Side-chain replacements in a minibinder against a lipoate--protein ligase family protein

This site asks a binder to cover greasy side chains, including leucine, isoleucine and phenylalanine, while accommodating several charged arginines and exposed backbone groups that need hydrogen-bond partners. It belongs to a lipoate--protein ligase family protein from an Armatimonadota bacterium, and the binder is a 72-residue minibinder. All structures and outcomes here are computed predictions, with nothing measured in a laboratory.

Target sequence: MEWRVIKYAEYDAAFNMAIDEAILENCMCGGCAPTIRFYGWKQPSITIGRLQRDYKAPYGWSGSIVRRPTGGRAVYHGSDLTFSVVVEAELLGSPIAESYRIVGEAAAEALRSLGVPAEFIRRRTPSASMRGIDDCFKLSTEYELEAGGIKVLGSAQMRRAGYVLQQNSLAPAAGIDWPPKEKIADAITYALSKKIGADFRPANFLPNEMTRAEELVRIKYGCDEWNAHCINPENMTKAQVE

Starting binder, which serves as the first lead: MEKVIVAHRTKDVIELLRKTSGLKLKVKILPSPGGGINEALIVFAIKDPEVFKKLQKILNTKYEYLEYEVDD

The predicted pose of the binder on its target:
Amino acid sequence: MEWRVIKYAEYDAAFNMAIDEAILENCMCGGCAPTIRFYGWKQPSITIGRLQRDYKAPYGWSGSIVRRPTGGRAVYHGSDLTFSVVVEAELLGSPIAESYRIVGEAAAEALRSLGVPAEFIRRRTPSASMRGIDDCFKLSTEYELEAGGIKVLGSAQMRRAGYVLQQNSLAPAAGIDWPPKEKIADAITYALSKKIGADFRPANFLPNEMTRAEELVRIKYGCDEWNAHCINPENMTKAQVE
Amino acid sequence: MEKVIVAHRTKDVIELLRKTSGLKLKVKILPSPGGGINEALIVFAIKDPEVFKKLQKILNTKYEYLEYEVDD
């Protein structure tokens, strides 16, 4: 199956979230192939999970803060290799655990092929008291990739109408001779091509994806309503918006 | 192992509740982090894998959701 691979480039935090959602929307309507995108951040950034409440940035934080469309908890971005996967859920693994495993194992294989001692590990979930429905705002999925005992990969996911957007942050481990981002991205692409039978072809953003991403920055990812309060303007009634 | 699904989209809440009414699920409706009815959350807790598969088929038709795994 043909996939798009969009090569590493750095963007503002709001645009990174907006373009990932725009690609999801475009893929859902048949406007593009399944997509992997590798990216970084023009400035130090914090992304917070979709349902995360009452986040307080570290004192003196001057970087960007943006709310992701995906779940999980806050992630610092600076020197990490971030990458997103957009595809039909059945092609990446129907349960979230399977899609996390496929991507996490591909990242582990990629790192090992470059001389990094990486292992993919399932971590313990929150306590029994966190299993109640009322604690859903504190939940995260605990799948970890480690190198030298240090966590190097965080993943978060959202599903919409049978499609998946999975966002991943791969950060260097202190004390390890870390490969260049381009080599890691190529190795991840190769490992995924083997695991899921993907035929990755270099691509760029499509004009409609850019137009939609610019709109999403203006109405959602660039706005305190969404970033601070999880208020999605596109879910509001016409009376509330107009 | 228990699955927790958080589905969100305020206009679809009644429809989703109707479509899932035949399943053996624990269900709660919560406000979104921003409050109000504009993005109500439907939270499902599922221990039975077969019930989870049925729920996921319904969700995959048009709904947006987050999924979590929680140990017993």

The first design puts glutamine in place of the binder's Glu67, on strand 4, and predicted affinity is about the same. Glutamate lies against target Ile96 and hydrogen-bonds to its backbone, whereas glutamine keeps only the packing. The charge and the hydrogen bond therefore seem to add little. The starting binder remains the current lead.

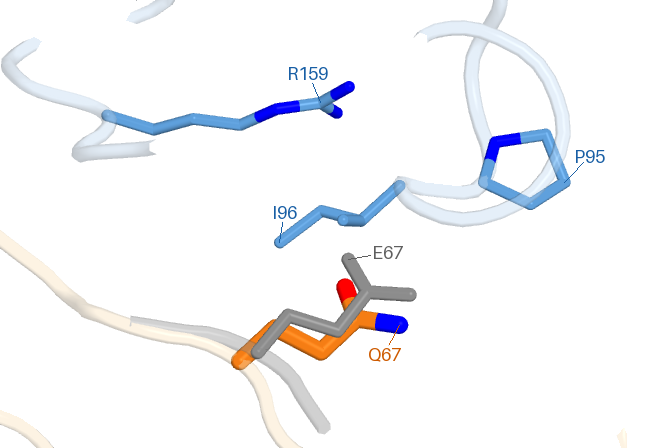
Glutamine (orange) in place of binder Glu67 (gray), with target Pro95, Ile96 and Arg159 in blue. Only one of the repeated predictions is pictured each time, with dashes for its possible hydrogen bonds; the text goes by what most predictions agree on, which may be fewer bonds.

With threonine in place of Ile46, on strand 3, predicted affinity is higher. Neither residue makes a lasting contact with the target. Elsewhere, binder Glu39 gains a hydrogen bond to target Asn235, so the effect may be indirect, perhaps through how the strand sits. This design becomes the current lead, and Thr46 is carried forward.

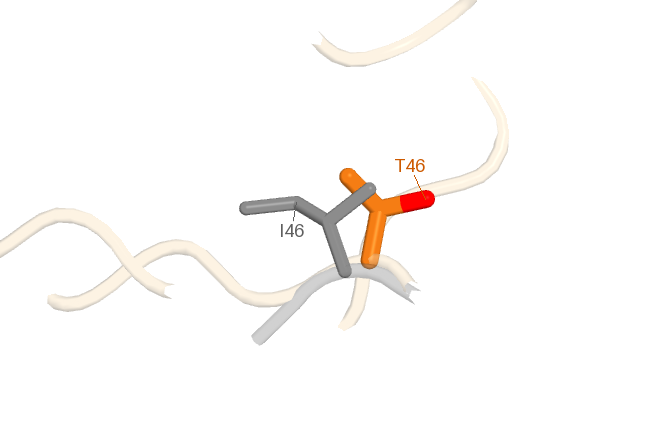
Threonine in place of binder Ile46, with no target residue near enough to be drawn.

Methionine in place of Glu39, on strand 3, together with valine in place of Tyr68, on strand 4, gives lower predicted affinity. Glu39 forms a salt bridge with target Arg50 and a hydrogen bond to Asn235, while methionine only grazes Asn235. The smaller Val68 still meets target Leu139 but no longer reaches Ser140. Either loss could be responsible, and new hydrogen bonds from the backbone of binder Pro31 and Ser32 to target Arg53 do not appear to compensate. Neither replacement is kept.

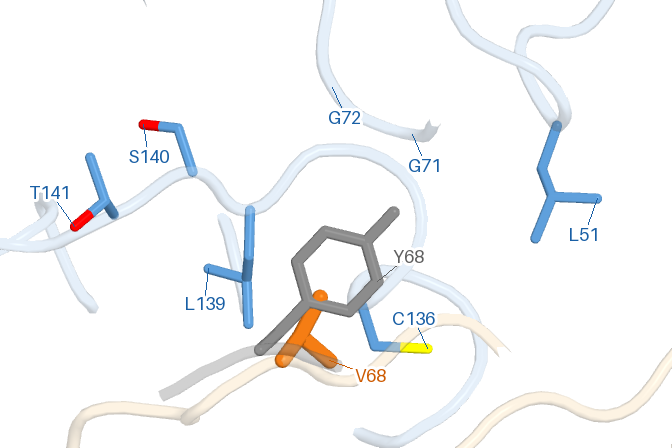
Valine in place of binder Tyr68, near target Leu139, Ser140 and Thr141.

The next design has phenylalanine in place of Lys26, on strand 2, and serine in place of Leu66, on strand 4, and its predicted affinity is lower. Lys26 brushes target Arg131 and Ile133, and phenylalanine finds no steady partner. Leu66 nestles among target Leu51, Thr70, Gly71 and Met158, whereas serine only skims Gly71, Gln157 and Met158. The binder also shifts, and its Val43 leaves target Ile133. A small polar side chain probably underfills the space Leu66 occupies, although the two replacements are not separated. The current lead stands.

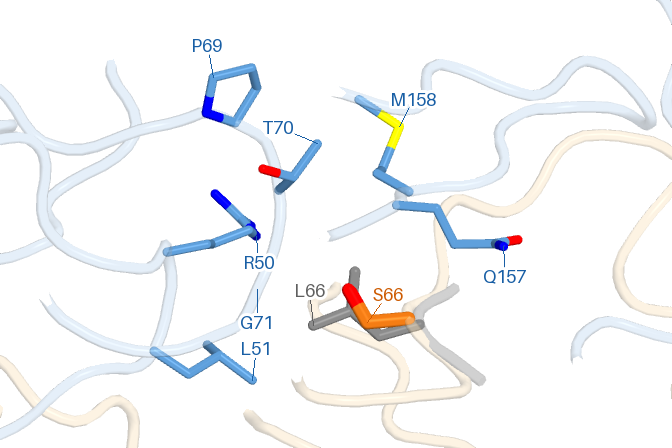
Serine in place of binder Leu66, among target Leu51, Thr70, Gly71, Gln157 and Met158.

Leucine in place of His8, on strand 1, combined with methionine in place of Glu67, makes predicted affinity much higher. His8 has no stable contact in the current lead, but leucine rests against target Arg50 and Leu51. Met67 lies along target Ile96 and Arg159, giving up glutamate's contact with Pro95, hydrogen bond to the Ile96 backbone and salt bridge with Arg159. Both nonpolar side chains plausibly suit a surface made of aliphatic residues and the hydrocarbon stems of arginines, though this design alone cannot divide the credit. In addition, binder Met1 reaches target Arg122, binder Phe52 meets target Ile96, and binder Arg9 comes near the like charge of target Arg160. Both replacements enter the current lead.

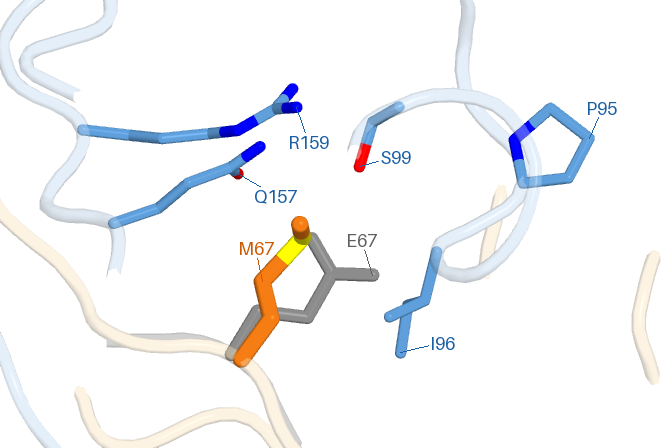
Methionine in place of binder Glu67, beside target Pro95, Ile96 and Arg159.

With tryptophan in place of Val43, on strand 3, predicted affinity is lower. Valine touches target Ile133 and Cys136, while the much larger ring meets Cys136 and Leu139. Binder Gln56 gains a hydrogen bond to the backbone of target Ser94, but binder Phe52 parts from target Ile96. The extra bulk may disturb the fit elsewhere, and valine stays.

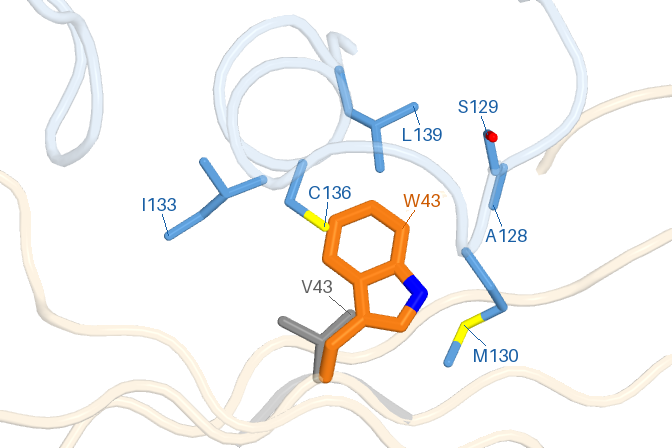
Tryptophan in place of binder Val43, near target Ile133, Cys136 and Leu139.

Phenylalanine in place of Arg9, on strand 1, leaves predicted affinity much lower. The replacement removes the positive charge next to target Arg160, but the ring makes only glancing contact with target Asn235, and binder Phe52 loses target Ile96. These contacts do not readily explain so large a drop. Arg9 is retained despite its apparent charge conflict.

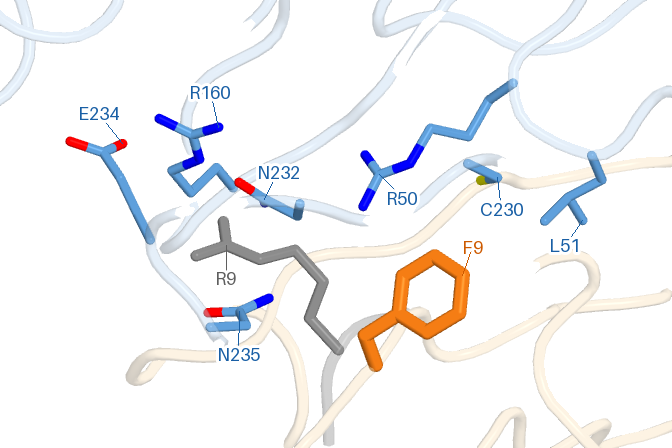
Phenylalanine in place of binder Arg9, with target Arg50, Arg160 and Asn235.

A design with glutamate in place of Lys11, on helix 1, and glutamate in place of Met67 shows essentially unchanged predicted affinity. Lys11 has no steady partner, and Glu11 just reaches target Thr237. Glu67 keeps target Ile96 but loses Arg159. The binder moves, bringing its Ile5 onto target Leu51 as its Met1, Val4 and Val6 leave target Arg122, Leu139 and Leu51, respectively. Gains and losses may roughly cancel, and the current lead is unchanged.

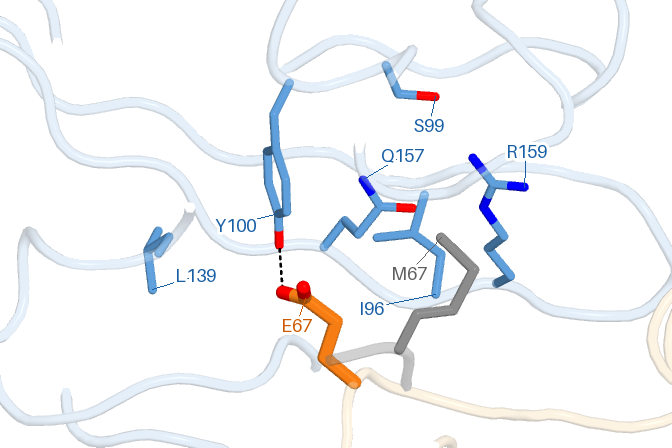
Glutamate in place of binder Met67, near target Ile96, Tyr100 and Arg159.

When tyrosine in place of Arg9 is paired with methionine in place of Leu30, on strand 2, predicted affinity is lower. Tyrosine settles against target Asn235, ending the like-charge approach to Arg160, and methionine adds target Cys136 to leucine's contact with Phe137. However, target Arg122 loses both its packing with binder Met1 and its salt bridge with binder Asp71, and binder Phe52 leaves target Ile96. The earlier phenylalanine result makes removal of Arg9 a plausible cause, but Met30 may contribute. Neither is adopted.

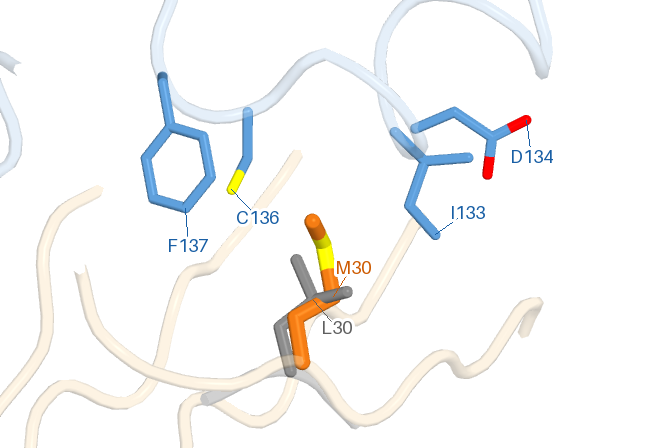
Methionine in place of binder Leu30, beside target Ile133, Cys136 and Phe137.

Glutamine in place of Glu2 and leucine in place of Arg9, both on strand 1, yield much lower predicted affinity. Position 2 loses a faint contact with target Gly132, and Leu9 leans on target Leu51 where arginine approached Arg160. Binder Lys3 and Glu69 gain hydrogen bonds to the target backbone, while binder Met1, Val4 and Val6 lose contacts. All three designs lacking Arg9 fare worse, which suggests that its charge or long polar side chain is useful, although only phenylalanine is tested alone. The current lead holds.

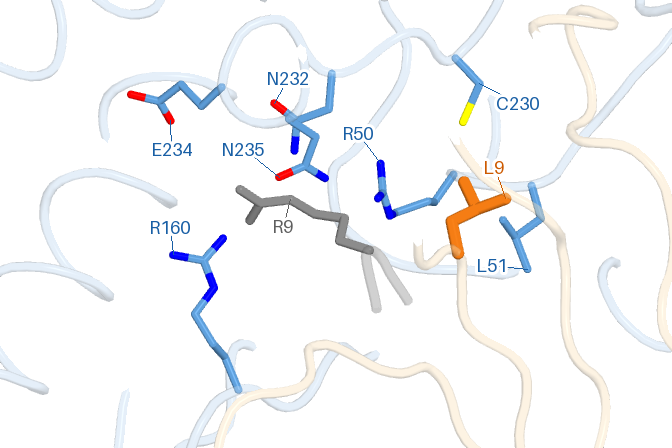
Leucine in place of binder Arg9, with target Arg50, Leu51 and Arg160.

With tyrosine in place of Asp71, near the end of strand 4, predicted affinity comes out lower. Aspartate forms salt bridges with target Arg122 and Arg124. The neutral ring makes neither, and in a shifted pose it only brushes target Arg73 and Lys151. The acid probably helps tether this end of the strand to the arginine pair, and it is kept.

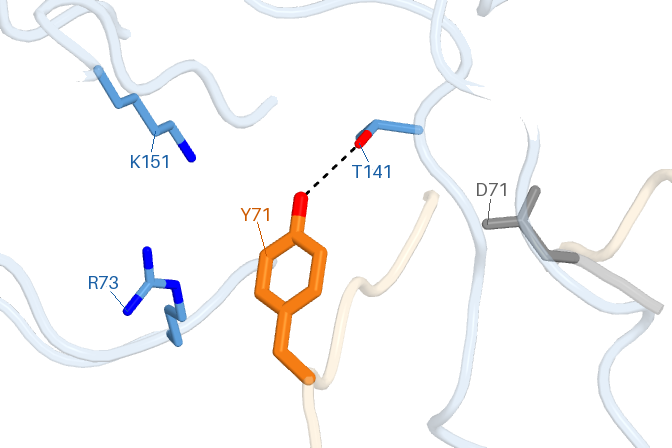
Tyrosine in place of binder Asp71, with the old binder laid onto the new pose, near target Arg73, Thr141 and Lys151.

Glutamate in place of Met67, this time alone, leaves predicted affinity about level. Like methionine, glutamate contacts target Ile96, but it exchanges Arg159 for packing and a hydrogen bond with Tyr100. The pose shifts, with binder Ile5 again replacing binder Val6 against target Leu51. Because restoring the original glutamate costs little, Leu8 is the likelier source of the large gain made when it arrived with Met67. The current lead keeps methionine.

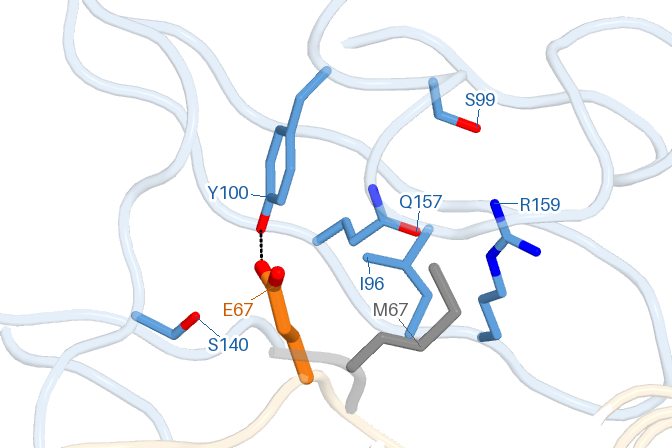
Glutamate in place of binder Met67, with target Ile96, Ser99, Tyr100 and Arg159.

For glutamine in place of Pro33, in the loop after strand 2, predicted affinity is lower. Proline fits against target Leu51, Arg53, Phe137 and Cys230. Glutamine keeps the first two and hydrogen-bonds to the Leu51 backbone, but loses the others as the binder moves. Proline's compact ring may supply both nonpolar contact and loop stiffness that a flexible amide lacks. Pro33 stays.

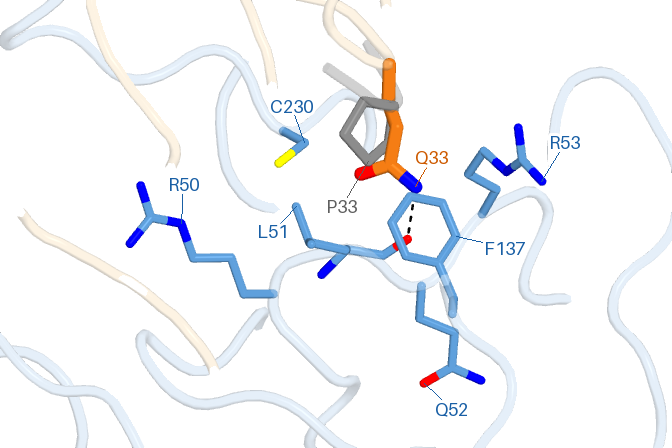
Glutamine in place of binder Pro33, among target Leu51, Arg53, Phe137 and Cys230.

Phenylalanine in place of Ala7, on strand 1, gives higher predicted affinity. Alanine makes no lasting contact, whereas the ring lies against target Arg50 and Leu51, a pairing that plausibly suits an aromatic face. The interface also rearranges: binder Glu2 meets target Ile96, while binder Met1, Val4 and Val6 give up their contacts with target Arg122, Leu139 and Leu51. Phe7 joins the current lead.

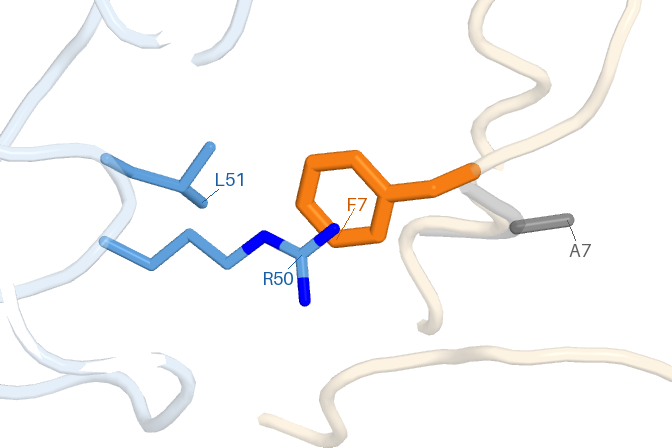
Phenylalanine in place of binder Ala7, with the old binder laid onto the new pose, beside target Arg50 and Leu51.

With aspartate in place of Asn60, on helix 2, predicted affinity is much the same. Both residues touch target Gly162 and form a backbone-to-backbone hydrogen bond with it. A main-chain interaction can apparently tolerate a charged side chain of similar shape. Asn60 is retained.

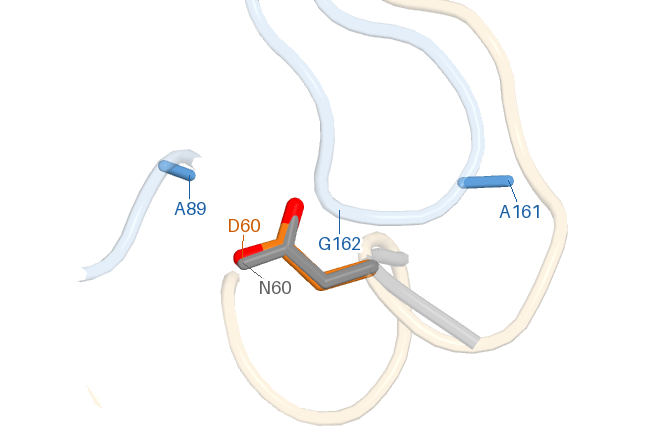
Aspartate in place of binder Asn60, near target Ala89, Ala161 and Gly162.

Aspartate in place of Tyr65, on strand 4, makes predicted affinity much lower. The backbone hydrogen bond with target Arg159 survives, but the packing against that residue disappears and no salt bridge replaces it. Elsewhere, binder Glu2, Leu30 and Glu39 lose packing, while binder Lys3, Lys11 and Lys28 gain polar contacts. Target Arg159 seems better served here by a broad ring than by a short side chain of opposite charge. The replacement is not kept.

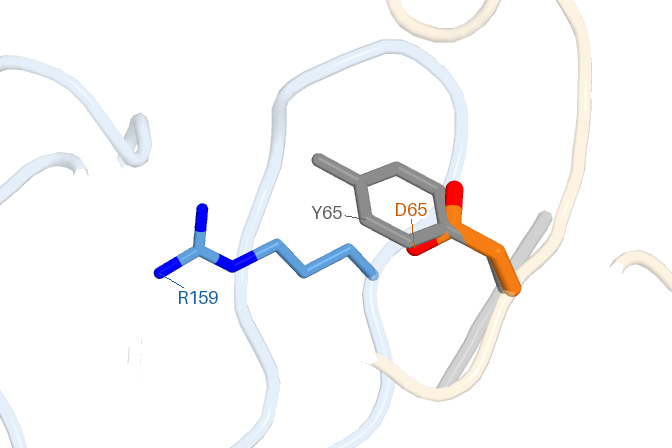
Aspartate in place of binder Tyr65, beside target Arg159.

The best design overall carries phenylalanine in place of Ala7, leucine in place of His8, threonine in place of Ile46 and methionine in place of Glu67. Its predicted affinity is much higher than that of the starting binder, and its interface is modelled with confidence.

Final binder: MEKVIVFLRTKDVIELLRKTSGLKLKVKILPSPGGGINEALIVFATKDPEVFKKLQKILNTKYEYLMYEVDD

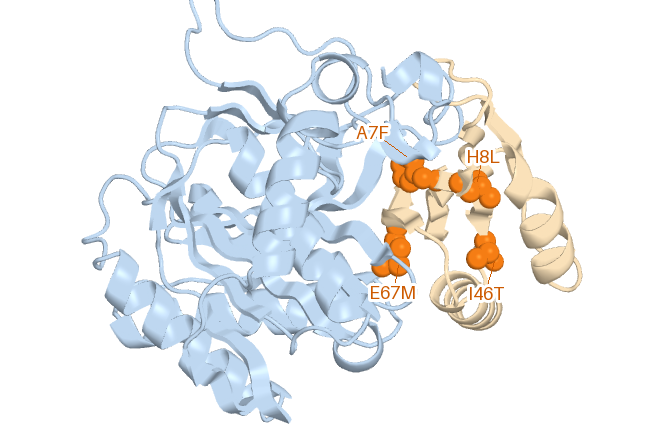
The final complex, with the target in pale blue, the binder in pale orange and the side chains that differ from the start as orange spheres.

The predictions favor a binder that pairs its backbone with the target's, as binder Asn60, Tyr63, Tyr65 and Glu69 do with target Gly162, Ala161, Arg159 and Thr141. Along strand 4, they favor an aromatic ring at position 65 against target Arg159, an acid at 71 near target Arg124 and, on evidence from paired replacements only, bulky side chains at 66 and 68. Binder Glu64 forms salt bridges with target Arg50 and Arg160, and binder Glu69 with target Arg122, though neither acid is varied. Position 67 accepts methionine, glutamate or glutamine against target Ile96, and position 60 accepts asparagine or aspartate.

On strand 1, the predictions favor hydrophobic cover for target Arg50 and Leu51, which binder Phe7 and Ile5 supply in the final model. Leu8 and Thr46 also accompany gains, although neither is among the final contacts. The binder fares best keeping Arg9, Pro33, a small side chain at 43 and possibly Glu39. The changes to avoid are hydrophobic or aromatic residues at 9, a bulky ring at 43, glutamine at 33, small polar residues at 65 and probably 66, and loss of the acid at 71.